Our target is the copper resistance protein CopZ from Actinomycetes: MSQTRTYQVRGMTCGHCAGAVTAELEKLGGVTAVAVEVVPQGDSPVTVTSTAALTDDAVRAAVAVAGYELVGTPSL

We start from this antibody Fv, numbered sequentially along each chain: VH: QVQLQQSAAELARPGASVKMSCKASGYDFALSVLHWIKQRPGQGLEWIGYILPYFDKTEYNQKFRDKTTLTADKSSSTAYMQLSSLTSEDSAVYYCARLEGGGRGGIYWGQGTLVTVSA VL: QAVVTQESALTTSPGETVTLTCRSSTGAAIAGYDVNWVQEKPDHLFTGLIGGTSNRAPGVPARFSGSLIGDKAALTITGAQTEDEAIYFCALIRPNRFVFGGGTKLTVL

Co-folded model of the target and the binder:
């Protein structure tokens, strides 16, 4: 059983930024897919699919390790 | 109203260790990266490393990897830096710093901790 | 790794426009960083002025602006004031890593 949530991430400017965010999110337990749409002058949607319930805190911490900021409330 | 309150100045002998603290308030300490920076007189500023408390994740500038240990206590919102095997080159002011938006919103600085290493 | 170079000292007068610059040993590397500008006043008083190359931090006077000019990052003070006498550091930030310039001492006479 998979869950998919979309987060807004501030500060990404390019494709290798997406790679860094993806790598940190994939380290979280149960993550099976990460899709990033980079929006250089705004907030970039990051969609995470997982087999386990991820806490918003774990996602926020992973994004912070990548050097970016999770903003707003995640959506389904 | 981010505040970073650092511990008092340290006086130590060569070969000893010191451990300083940085108490954070006004943001979610556990979910934010906290950096440490060294300022020697006339030598400018050097980045030491960071800690992300939620994962107990650290990253070090290679120059400082064998010199420093970064830790955090989430329950007290306090980060620590230990300097080992002190030499005169370690005499400096050490700052903790928090990057707003990964640095895109600027930098919040602690007031610094002076370390003096003398024989 | 990268060497970050700033003017060692600049002198200006109240009301003048002055520009401080920051370059890396590889010009392309400056464009790949989030550039921060930090002011150090006497007694080790550090204030972050500019983040993300051009974003003024909250509460920073509008006379401070950040930009890229060619292969350099620039801090421009439009209408310098005597209180702007300080040391200004640029910091090149790659996600969660810092490289600092040597600092520019600005004198306002």

Every structure and outcome here is a computed prediction about the binding interface, and none is measured.

We begin with VH F55Y and VL P95L. In CDR-H2, F55 rests against the target's L28, A61 and A62, while P95 in CDR-L3 only grazes its A66, G67 and Y68. The design comes out ahead in the prediction, and we keep both substitutions. The pose shifts: VH Y55 packs on the target's A61 alone, and the VL L95 backbone hydrogen-bonds to its Y68. The target's E69 gains a salt bridge with VH R98 and a hydrogen bond with the VH G101 backbone. These polar contacts may explain the gain, but we can't yet credit either substitution.

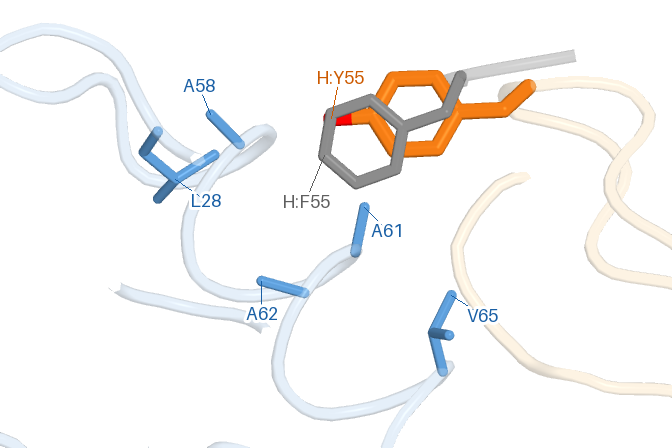
VH F55Y near the target's L28, A61 and V65, with the old side chain gray, the new one orange and the target blue. Each close-up shows one of several predicted models, with close polar atoms joined by dashes; a bond that most other predictions lack is treated as absent in the text.

Next is VL A31D, at a CDR-L1 position with no steady target contact. It ranks level with the best design so far, so we keep alanine. The aspartate finds no partner either, which probably explains the indifference.

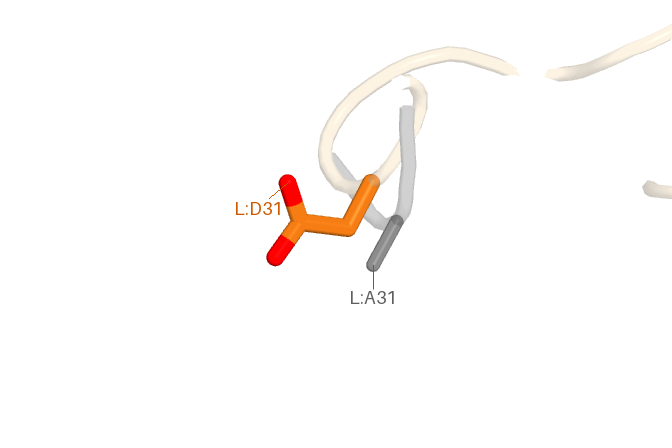
VL A31D, with no target residue near enough to draw.

VH L31V shortens a CDR-H1 side chain lying against the target's D57, R60 and A61. The prediction is essentially unchanged, and leucine stays. Valine reaches the same residues, so a smaller hydrophobic group seems sufficient. Elsewhere, CDR-H2 gains some packing while VL G32 and L95 lose their backbone hydrogen bonds.

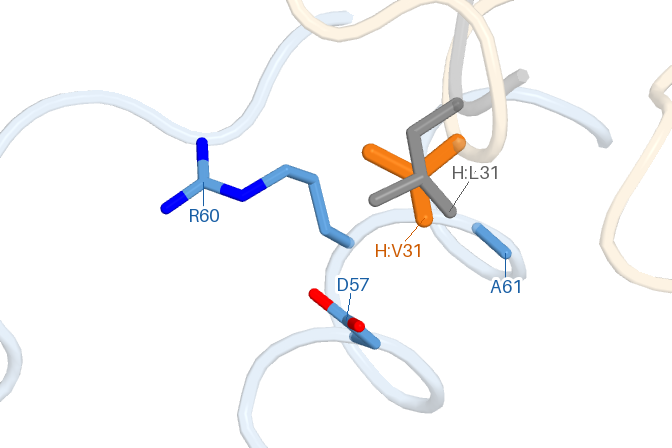
VH L31V beside the target's D57, R60 and A61.

Now take VH R98H with VL G52A. R98, in CDR-H3, makes the salt bridge to the target's E69, and G52, in CDR-L2, brushes its Q41. This design ranks far worse and is dropped. Neither new residue holds a steady contact. Histidine is shorter than arginine and mostly uncharged, so the lost bridge is a plausible cause, though the alanine could contribute too.

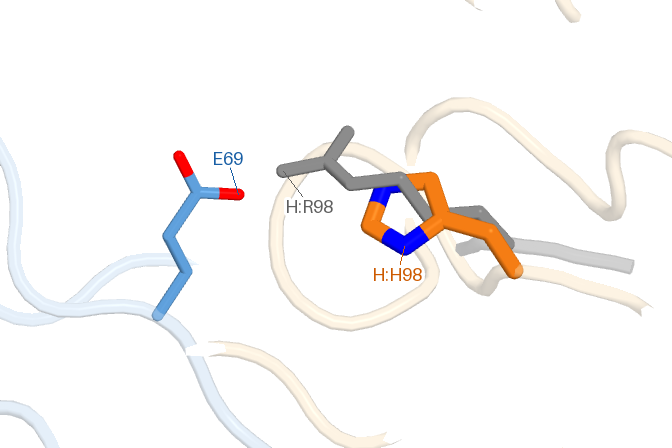
VH R98H and the target's E69.

VH R104F replaces a CDR-H3 arginine that lies along the target's R10, G11 and Q41 and hydrogen-bonds to its backbone at M12, P40 and G42. The two versions perform about equally in silico, and we retain arginine. Phenylalanine gives up those bonds but spreads over the same loops, including the target's T13 and P40. Broad packing apparently compensates.

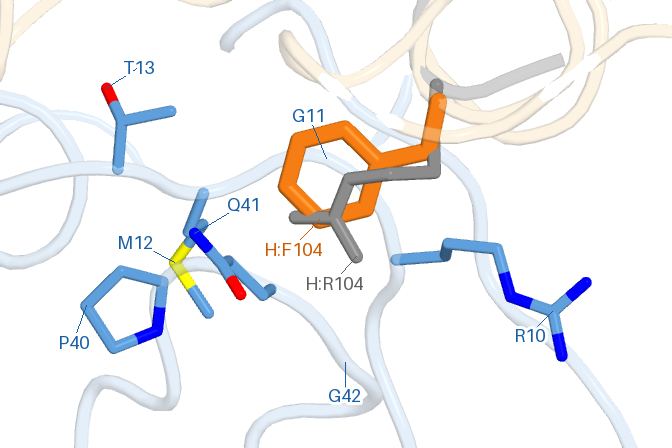
VH R104F among the target's R10 to T13 and P40 to G42.

In CDR-L1, VL D34N changes an aspartate that only skims the target's T13. This design is predicted to bind more tightly and becomes the best design so far. The asparagine hydrogen-bonds to the backbone of the target's G11, and VL L95 now packs on its Y68. The likely reason is that an amide can donate a hydrogen bond to a backbone carbonyl, which a charged aspartate of similar size cannot.

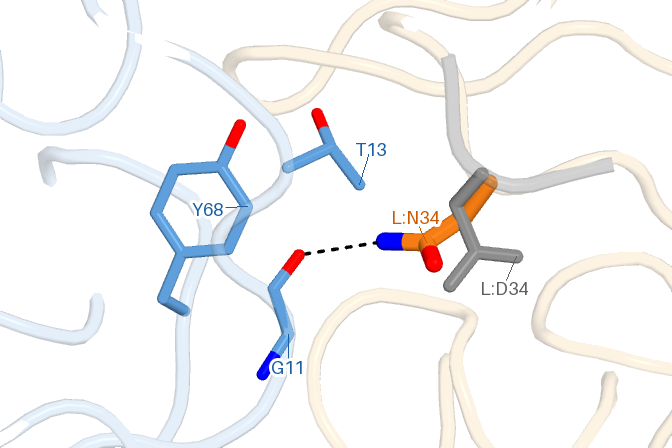
VL D34N near the target's G11, T13 and Y68.

VL L95F/N96L changes two neighbors in CDR-L3. L95 holds the target's Y68 through packing and a backbone hydrogen bond, while N96 bonds to the backbone of its A64 and V65 and rests on G67. The pair falls far behind in the prediction, so we keep neither. VL F95 packs on the target's A20 instead, and VL L96 touches its V65 and G67. Both positions lose their hydrogen bonds, so either could be responsible.

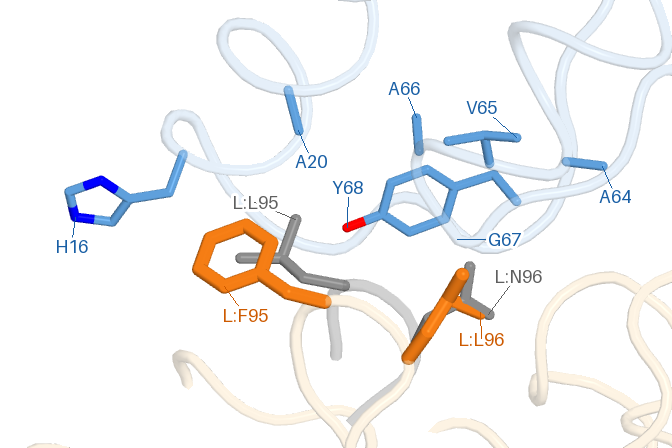
VL L95F/N96L with the target's A20 and A64 to Y68.

What about VL N96L alone, replacing just the asparagine that bonds to the target's A64 and V65? It also underperforms by a wide margin and is discarded. Leucine still packs on the target's V65 and G67 but has no side-chain donor. A helix leaves backbone carbonyls exposed at its end, and asparagine probably satisfies them here. This substitution is enough to cause a large loss, leaving the effect of VL L95F unresolved.

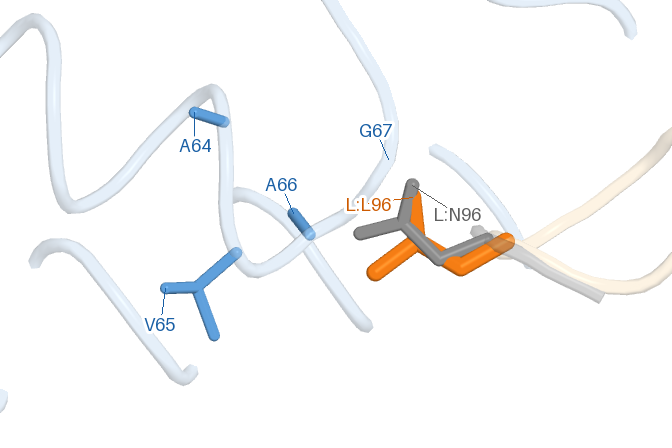
VL N96L beside the target's A64 to G67.

VL N34D/R94S restores aspartate where N34 bonds to the target's G11, and shortens R94, a CDR-L3 residue lying against its C17. Predicted binding is much weaker, and we set the design aside. Neither replacement keeps a steady contact, and the backbone bonds from VL G32 and L95 disappear. The loss fits our earlier preference for asparagine, but we can't separate the serine's share.

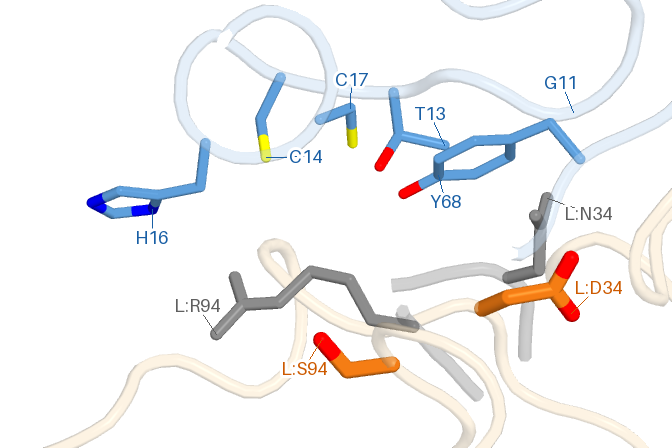
VL N34D/R94S near the target's G11, T13 and C17.

With VL L95P, proline returns in place of the leucine that packs and hydrogen-bonds at the target's Y68. The design ranks far worse, so leucine stays, now supported by a single substitution. Proline still touches the target's Y68, but the backbone bond is gone, as are bonds from VL N34 and VH R104. Proline has no backbone NH and restricts the loop's shape. Both may matter, since the VH L31V design lost the Y68 bond without a net penalty.

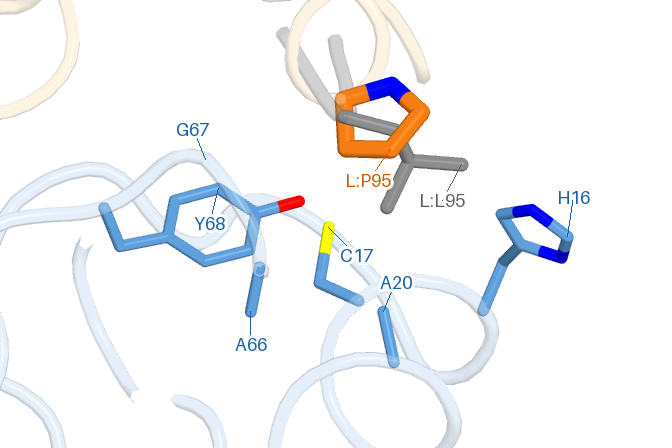
VL L95P near the target's H16, A20 and Y68.

VL G32L adds a side chain to a CDR-L1 glycine whose backbone hydrogen-bonds to the target's T13. The ranking hardly moves, and we keep glycine. Leucine makes the same bond and adds no contact, suggesting that the main chain does the work here.

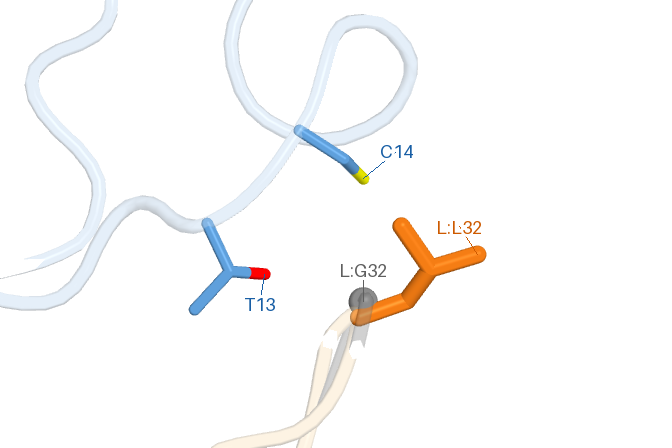
VL G32L beside the target's T13 and C14.

In CDR-H2, VH L52D/Y55H replaces two residues that both rest on the target's A61. The design comes out far behind in silico and is dropped. The prediction settles on no reliable pose, so we can't describe new contacts. Burying aspartate against a nonpolar helix face would probably be costly, but neither substitution is isolated.

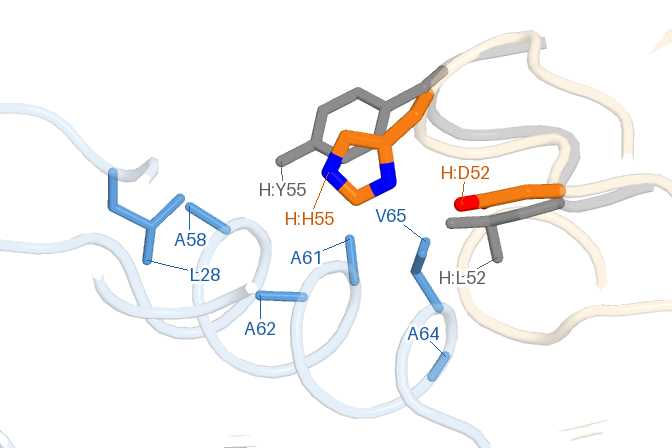
VH L52D/Y55H laid onto the earlier design's pose, near the target's A61, A64 and V65.

VH Y55Q changes only the tyrosine on the target's A61. It ties with the best design so far, and tyrosine remains. Glutamine makes only glancing contact with the target's A61 and V65, so the ring seems dispensable. That points suspicion toward VH L52D in the previous design, although histidine need not behave like glutamine.

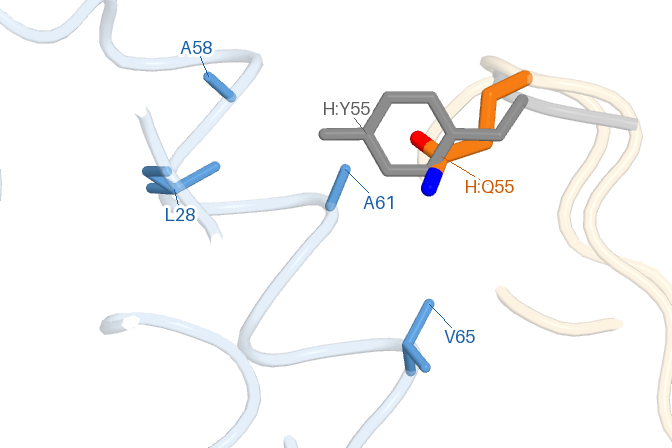
VH Y55Q near the target's A61 and V65.

VL L95R puts a long, charged side chain where leucine meets the target's Y68. We see no real change in the prediction and keep leucine. Arginine preserves the packing and backbone bond there, and also reaches the target's H16 and A20. This supports the idea that the position depends more on a suitable backbone than on one particular side chain.

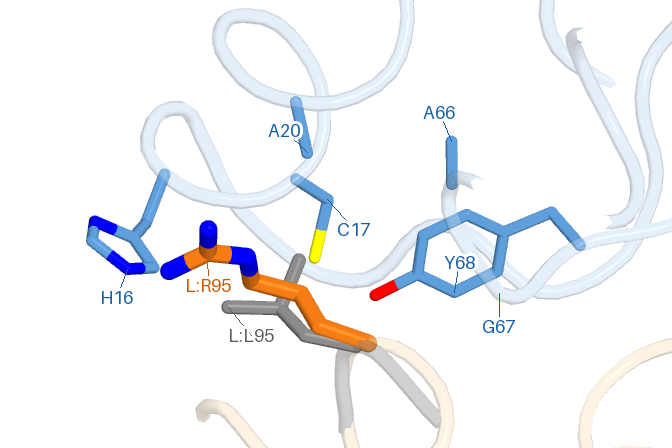
VL L95R with the target's H16, A20 and Y68.

Now consider VH Y54I with VL A31H. Y54, in CDR-H2, lies against the target's D57 and A61, while A31 just brushes its T13. The design ranks about the same, and neither substitution is adopted. Isoleucine only grazes the target's A61, and histidine has no steady contact. Both positions may be peripheral, though opposing effects could cancel.

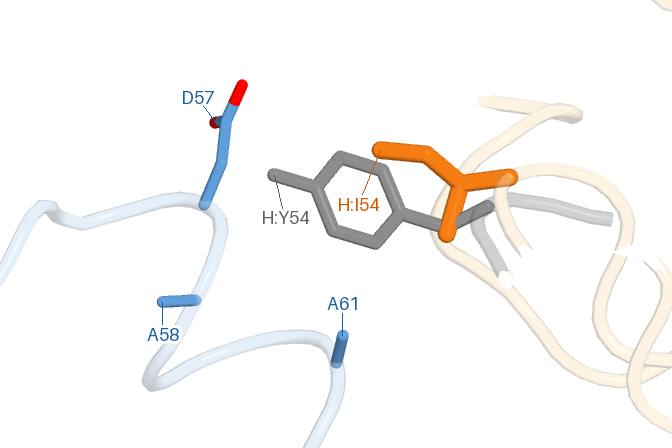
VH Y54I near the target's D57, A58 and A61.

The best design overall carries VH F55Y and VL D34N/P95L. It ranks far better than the start, with a confidently predicted interface.

Its sequence is: VH: QVQLQQSAAELARPGASVKMSCKASGYDFALSVLHWIKQRPGQGLEWIGYILPYYDKTEYNQKFRDKTTLTADKSSSTAYMQLSSLTSEDSAVYYCARLEGGGRGGIYWGQGTLVTVSA VL: QAVVTQESALTTSPGETVTLTCRSSTGAAIAGYNVNWVQEKPDHLFTGLIGGTSNRAPGVPARFSGSLIGDKAALTITGAQTEDEAIYFCALIRLNRFVFGGGTKLTVL

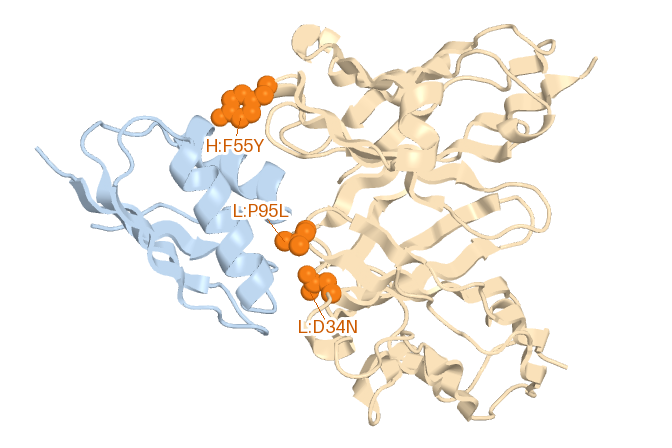
The final complex, with the target pale blue, the binder pale orange and side chains that differ from the start as orange spheres.

So what does CopZ want from a binder? Above all, the predictions favor hydrogen bonds to its exposed backbone. They favor asparagine at VL 96, facing the target's A64 and V65, and asparagine at VL 34, facing its G11. At VL 95, leucine or arginine can pack on the target's Y68 while leaving the main chain free to bond.

The evidence is less direct for keeping VH R98 paired with the target's E69, hydrophobic VH L52 on its A61, and VL R94 against its C17, because each was changed only alongside another residue. There is more freedom at VH 104, where arginine or phenylalanine covers the target's loops, and at VH 31, VH 55, VL 31 and VL 32.

The predictions argue against leucine at VL 96, proline at VL 95 and aspartate at VL 34, and more tentatively against losing the salt bridge or placing an acid at VH 52. Where this target offers backbone carbonyls, they favor a well-placed donor over hydrophobic bulk at VL 96 and over negative charge at VL 34.